Minibinder variants against an excisionase family protein

The target was a DNA binding domain-containing protein of the excisionase family, from Alphaproteobacteria.

Target sequence: MNVFHTVEQVAERLGLHPKTVLRFIREGRLRATRVGKSYRIIASDLDAFAGVDTSAAKHSVRVTSILEVGDLDLDRAQTIATFLSTAIMSTQARPNPIQLTTAFDDAARLLKVVIIGTPADTAQLLQLTQIQLENLR

Starting minibinder, 63 residues: DETEYLFKDKEDILQFMRLIAKAIFDKPEEGAPRQEVKNLARLFNAVDKAYKKGEGRVIFKPQ

This is the structural model for those sequences.
């Protein structure tokens, strides 16, 4: 199970020489993140570079949701908030970016999360929130 | 099995956190195994903890 591709794996998938893939990275045509001494490329960025549409999301529907998550200390609330805000960063360039607002009330031990987005994006963030709550127990 | 991640500085860690979170969010809505997503979220949390502590090494074992 490999979520992160190396330059060599990308080259193999595209039928290109690794030096050509490195040139695309240097030119900014293929997004890659350097982690330590090697580049890591995620599948969605590779698909975007290759022109593959991997999302056929429904449009025209907008959901506003409010989550109230109780019994959290500050550290756990920060972990969830950081995770969600980091996860949606790539949506900021889309026509309909996800809007996310978090607020933690330490005295009430309550995290409030406001999400505005499509039904699919909202469902995904709710699912990811639940997964993190399970991991943090 | 265990994977070792080495980081040269805090910016390197932040870039990896962004990569993990993006990979999780971009997974297909139906086909993604729940355990895979759960493990990636655990990896994100481990890397976040290393970021807060200023540590340059994370050893991670999926469940």
């Amino acid at each position: 199970m490999n979520v992160f591709h190396t330059v060599e794996q990308v080259a193999e998938r595209l039928g290109l020489h690794p030096k050509t893939v490195l040139r695309f990275i240097r030119e900014g045509r293929l997004r890659a993140t350097r982690v330590g001494k090697s580049y890591r490329i995620i599948a969605s960025d590779l698909d975007a570079f290759a022109g593959v549409d991997t999302s056929a999301a429904k449009h025209s529907v907008r959901v506003t949701s409010i989550l109230e998550v109780g019994d959290l200390d500050l550290d756990r609330a920060q972990t969830i908030a950081t995770f969600l805000s980091t996860a949606i960063m790539s949506t900021q360039a889309r026509p309909n970016p996800i809007q996310l607002t978090t607020a933690f009330d330490d005295a009430a031990r309550l995290l409030k999360v406001v999400i505005i987005g499509t039904p699919a994006d909202t469902a995904q963030l709710l699912q990811l929130t639940q997964i993190q709550l399970e991991n943090l127990r | 099995d265990e994977t070792e991640y080495l980081f040269k500085d805090k910016e390197d860690i932040l870039q990896f956190m962004r990569l993990i979170a993006k990979a999780i969010f971009d997974k297909p809505e139906e086909g993604a195994p729940r355990q895979e997503v759960k493990n990636l979220a655990r990896l994100f949390n481990a890397v976040d903890k290393a970021y807060k502590k200023g540590e340059g090494r994370v050893i991670f074992k999926p469940q």

Every structure and binding outcome described here was computed rather than measured.

1. With R34L in place on helix 2, the binder was predicted to roughly match the starting design. Binder R34 had formed a salt bridge with target E134, whereas leucine rested against target I131. The hydrophobic contact may have made up for the lost charge pair. The starting design remained the template, the best design so far and the basis for the next round.

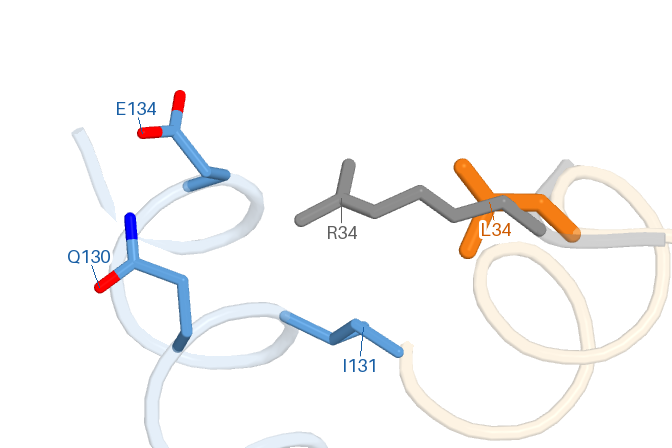
R34L near target Q130, I131 and E134, with the old side chain in gray, the new one in orange and target residues in blue. Here and below, any dashes link polar atoms that lie close in one sampled model; only those that persist from model to model count as bonds in the text.

2. The K22E variant, altered on helix 1, was predicted to gain affinity for the target. Lysine had contacted target I42, S44 and S90 and paired with D45, but also sat near the positive R31. Glutamate lay against target S90 and hydrogen bonded to its backbone, while binder F16 and D26 lost contact with target F4 and S44, respectively. Relief of the charge repulsion and the new backbone bond plausibly outweighed the losses. K22E entered the template.

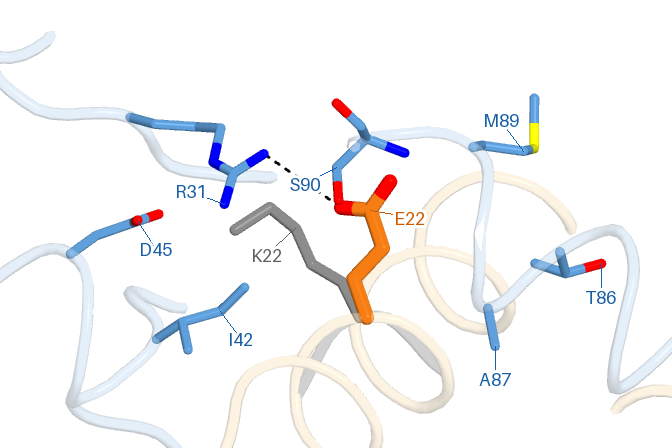
K22E among target R31, I42, D45 and S90.

3. According to the structural model, F16I on helix 1 together with N45L on helix 2 greatly decreased binding. Binder F16 had no steady target contact in the template, while N45 touched target T79 and hydrogen bonded to Q132. The variant could not be placed reliably on the target. Leucine's inability to form that bond was a possible cause, but neither swap was tested alone. Both were dropped.

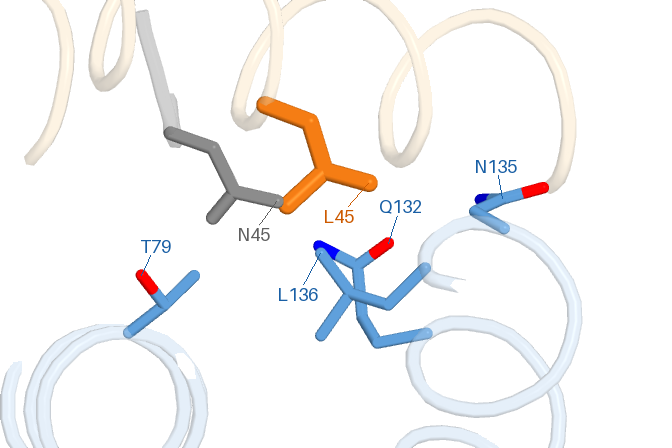
N45L with target T79, Q132, N135 and L136.

4. With R42T in place on helix 2, the binder was predicted to fall far short of the template. Arginine had leaned against target N135, and the threonine variant had no dependable bound arrangement. That modest contact did not explain so large an effect. R42 stayed.

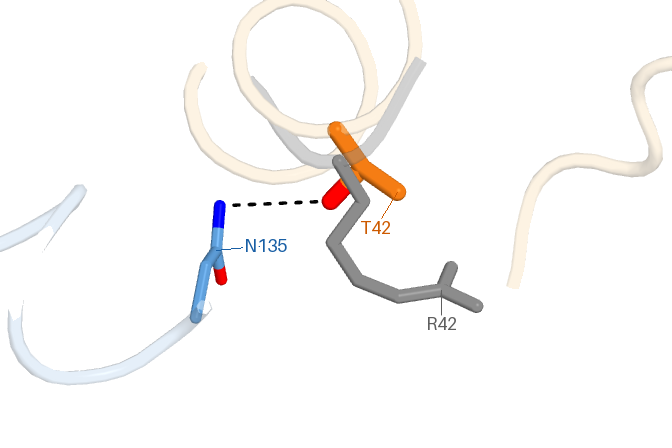
R42T beside target N135.

5. The D48F variant, altered on helix 2, was predicted to gain a great deal of affinity. Aspartate had only grazed target T79 and T82, whereas phenylalanine settled against both and against Q78. Although these target residues are polar, their methyl and methylene groups offer a surface that probably suited a broad ring better than a short, charged side chain. D48F joined K22E in the template.

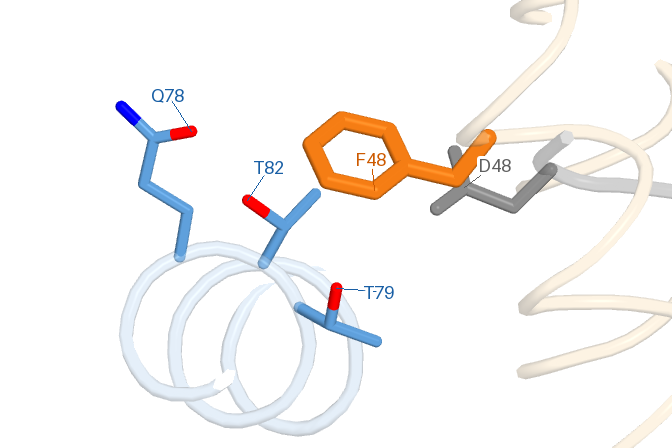
D48F with target Q78, T79 and T82.

6. In the structural model, F25R on helix 1 sharply decreased binding. Phenylalanine had nestled among target A87, I88, T91, I98, D121, Q124 and L125. Arginine formed a salt bridge with target D121 and hydrogen bonds to Q124 and the A87 backbone, but gave up I88, T91, I98 and L125 and came near the positive R94. Binder A41 also lost target F83. The new polar bonds apparently could not replace a ring in this largely hydrophobic pocket, and F25 stayed.

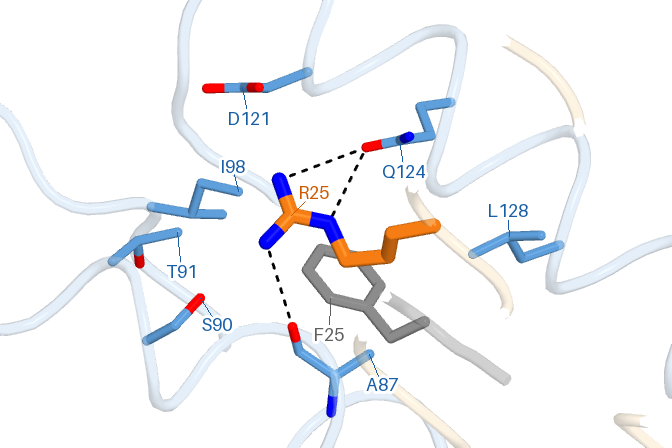
F25R amid target A87, T91, I98, D121 and Q124.

7. With I24Y in place on helix 1, the binder was predicted to underperform the template by a wide margin. Isoleucine had fitted against target F83 and L128, while tyrosine made only a hydrogen bond from its backbone to target Q124. Binder K38 lost target I131 and E134, and binder A41 lost target F83. The ring may have been too bulky for the site, disturbing the fit of helix 2 as well. The swap was discarded.

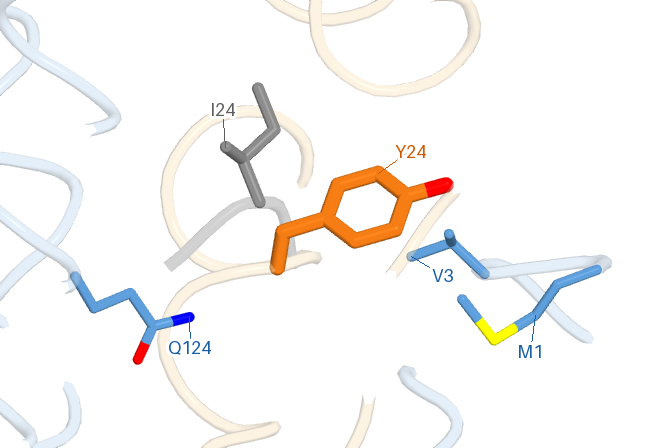
I24Y with target M1, V3 and Q124, the old binder overlaid on the new pose.

8. The A41T variant, altered on helix 2, was expected to lose affinity. Alanine had touched target F83. Threonine met target I131 and Q132 instead, and binder K38 came away from I131. This suggested a close approach to the target with little room for a branched side chain. The template kept A41.

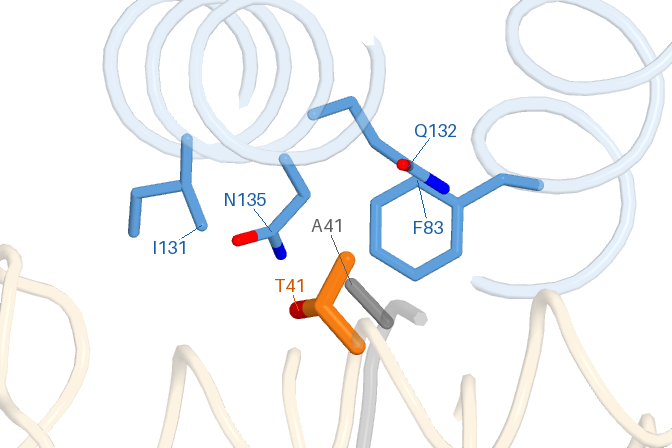
A41T with target F83, I131, Q132 and N135.

9. According to the model, V37I and F48Q, both on helix 2, together decreased binding. Binder position 37 contacted target I131 as either valine or isoleucine. At position 48, glutamine retained target T82 but lost the ring's contacts with Q78 and T79. That reduced coverage seemed the likelier cause, although the swaps were not separated. Neither was kept.

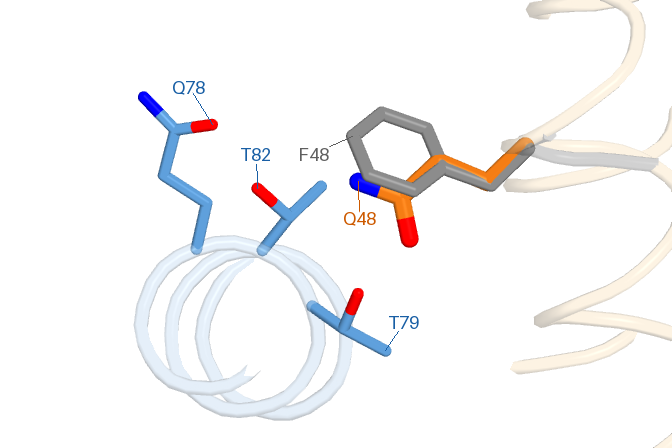
F48Q with target Q78, T79 and T82, the old binder overlaid on the new pose.

10. With F25R and F48R in place, the binder was predicted to do far worse than the template. Binder R25 again left the hydrophobic contacts with target I88, I98 and L125 and approached R94. Binder R48 still covered target Q78, T79 and T82, adding a salt bridge to D75 and a hydrogen bond to T79. Elsewhere, binder R18, E22 and A41 lost contacts. Since F25R alone had been very costly in round 6, this result said little about arginine at 48. The template was unchanged.

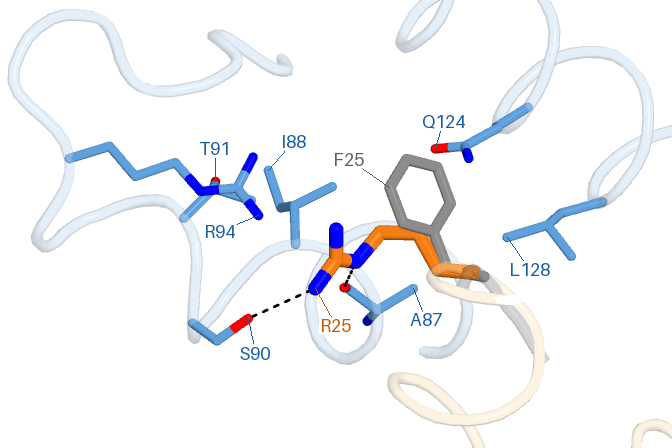
F25R with target A87, S90, R94 and Q124, the old binder overlaid on the new pose.

11. The variant combining D26S on helix 1 with F48H was predicted to lose much of its affinity. Binder D26 had formed a salt bridge with target R31, while serine only brushed target S44 and Q124. Histidine at 48, smaller and more polar than phenylalanine, held target T82 but not Q78 or T79. Either loss could have contributed, and both swaps were set aside.

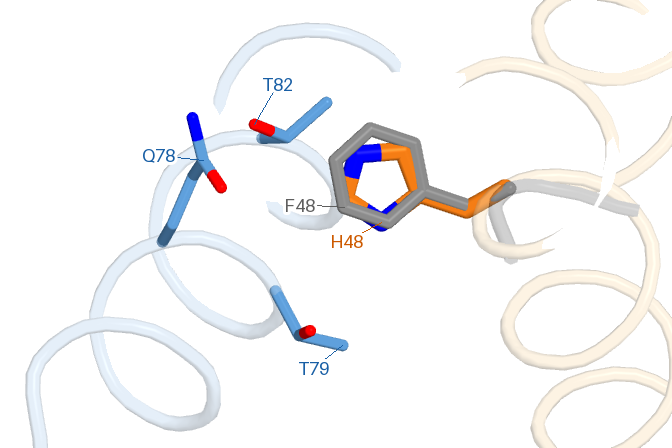
F48H with target Q78, T79 and T82, the old binder overlaid on the new pose.

12. According to the structural model, K38I on helix 2 left binding about the same. Lysine had lain against target I131 and paired with E134. Isoleucine did neither, and binder A41 lost target F83, but the hydrogen bond from the binder backbone at 38 to target N135 persisted. The salt bridge therefore appeared dispensable. With no predicted gain, the template retained K38.

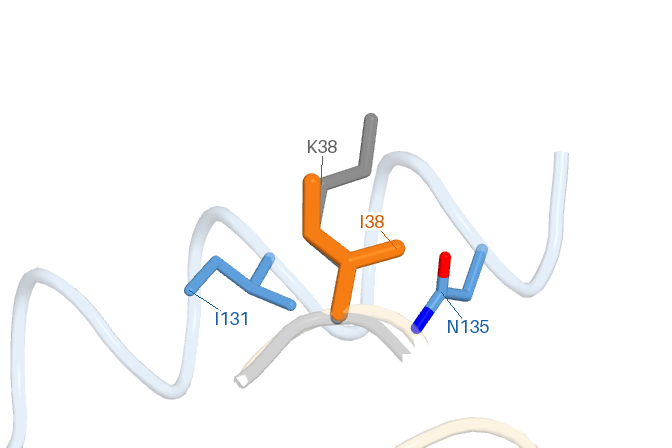
K38I with target I131 and N135, the old binder overlaid on the new pose.

13. With D9N in a loop and F48D on helix 2, the binder was predicted to fall well below the template. Binder position 9 had no steady target contact before or after. Aspartate at 48 merely skimmed target T79 and T82 and did not reach Q78. Round 5 had isolated the opposite swap, so removing the ring probably explained most of this large drop. Neither swap was carried forward.

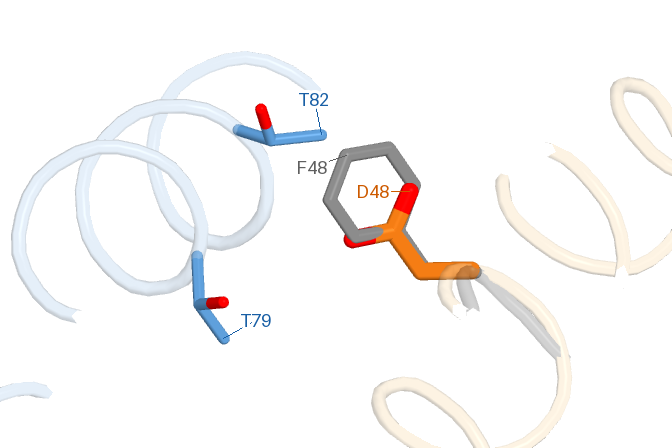
F48D with target T79 and T82, the old binder overlaid on the new pose.

14. The F48V variant was expected to suffer a large loss of affinity. Valine made no lasting contact where phenylalanine had covered target Q78, T79 and T82. Binder A21, E22 and N45 lost interactions, while binder F7, F16 and L40 picked up target V35, F4 and M1, suggesting a shifted pose. Hydrophobicity without reach seemed insufficient here, and F48 stayed.

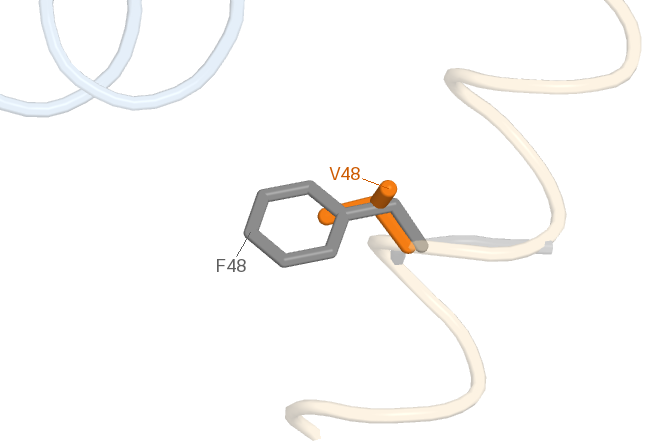
F48V, with the old binder overlaid on the new pose and no target residue near enough to draw.

15. In the model, K38N decreased binding to the target. Asparagine hydrogen bonded to target N135, but lacked lysine's backbone bond to that residue and its contacts with I131 and E134. Binder V37 and A41 also lost target I131 and F83, respectively. Because K38I had been tolerated, the lost charge was an unlikely cause; the missing backbone bond or V37 contact fitted better. The swap was dropped.

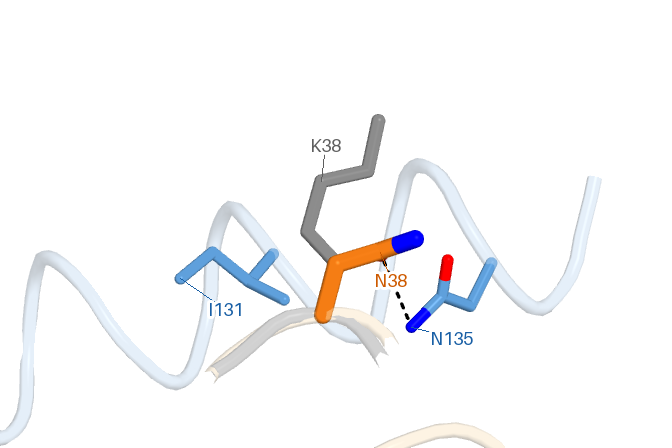
K38N with target I131 and N135, the old binder overlaid on the new pose.

16. With N45E in place, the binder was predicted to underperform the template severely. Asparagine had touched target T79 and hydrogen bonded to Q132, and the glutamate variant yielded no trustworthy complex to inspect. Together with round 3, this suggested a preference for a short, neutral, polar side chain. N45 was retained.

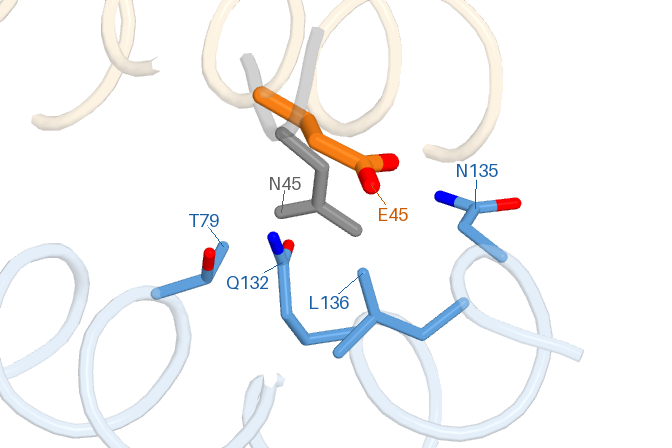
N45E with target T79, Q132, N135 and L136.

17. The variant carrying A21Q and F25Y, both on helix 1, was predicted to lose affinity heavily. Glutamine kept alanine's contacts with target F83, T86 and A87 and added a hydrogen bond to the F83 backbone. Tyrosine hydrogen bonded to target D121 and reached L128, but left A87 and I88. Meanwhile, binder R18 lost target T86, and binder E22 lost target S90. Added bulk may have displaced this part of helix 1, though neither swap could be blamed alone. Both were discarded.

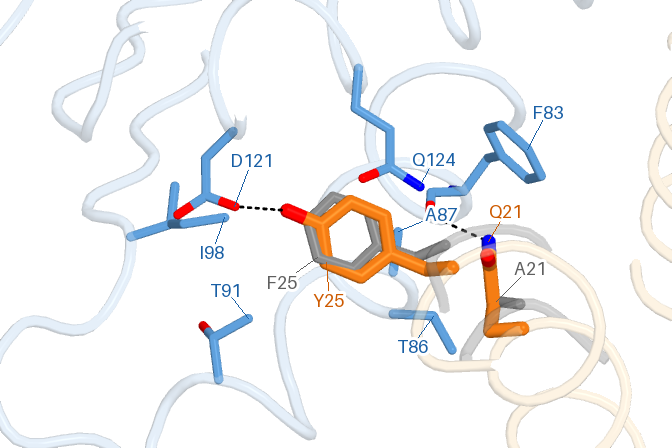
F25Y and A21Q with target F83, T86, A87, T91, I98, D121 and Q124.

18. According to the structural model, I24T and P28N, both on helix 1, together increased binding. Threonine kept isoleucine's contact with target F83 but released L128. Proline had made no steady contact, whereas asparagine hydrogen bonded to target Q124 and Q127 and rested against Q124 and L128. Binder F25 gained target L128 while losing D121 and its backbone bond to Q124, and binder E29 came near the like-charged target D121. The amide's new bonds may have outweighed these costs, but neither swap was isolated. Both entered the template.

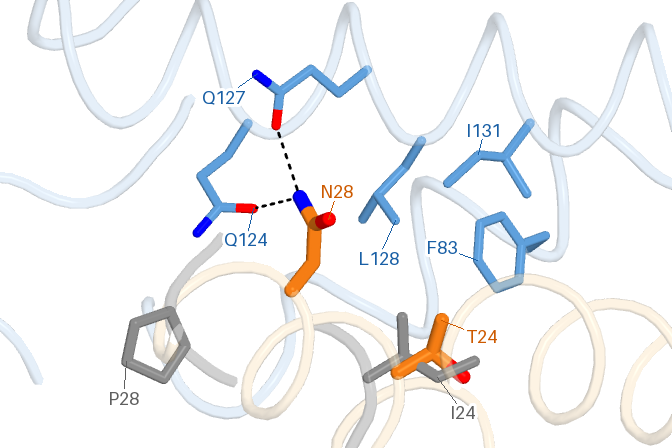
P28N and I24T with target F83, Q124, Q127, L128 and I131, the old binder overlaid on the new pose.

The best design overall came from round 18 and carried K22E, I24T, P28N and D48F. It was predicted to bind far better than the starting design, and its interface was modelled with confidence.

Final sequence: DETEYLFKDKEDILQFMRLIAEATFDKNEEGAPRQEVKNLARLFNAVFKAYKKGEGRVIFKPQ

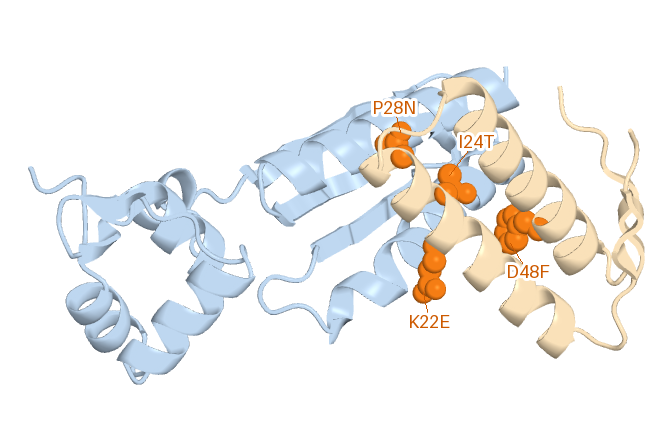
The whole final complex, with the target in pale blue, the binder in pale orange and the side chains that differ from the start as orange spheres.

The predictions favored a binder that laid two helices across a mostly helical target surface, each anchored by a phenylalanine. On helix 1, F25 sat among target T91, I98, Q124, L125 and L128. Around it, the favored binder residues were a small A21 against target F83, T86 and A87, glutamate rather than lysine at 22 beside target S90, and the pairing of a compact T24 with an N28 amide that bonded to target Q124 and Q127.

On helix 2, the predictions favored the broad F48 ring over target Q78, T79 and T82, a small A41 beside target F83, a neutral N45 bonded to target Q132, and R42 against target N135. Binder R18, F44 and K52 also contacted the target but were never varied. Positions 34 and 38 each tolerated an aliphatic side chain in place of a salt bridge to target E134.

The swaps to avoid, by these predictions, were arginine at 25, added bulk at 24 or 41, smaller side chains at 48, asparagine at 38, threonine at 42 and glutamate at 45. New hydrogen bonds and salt bridges accompanied a predicted gain only when the F25 ring stayed in its pocket.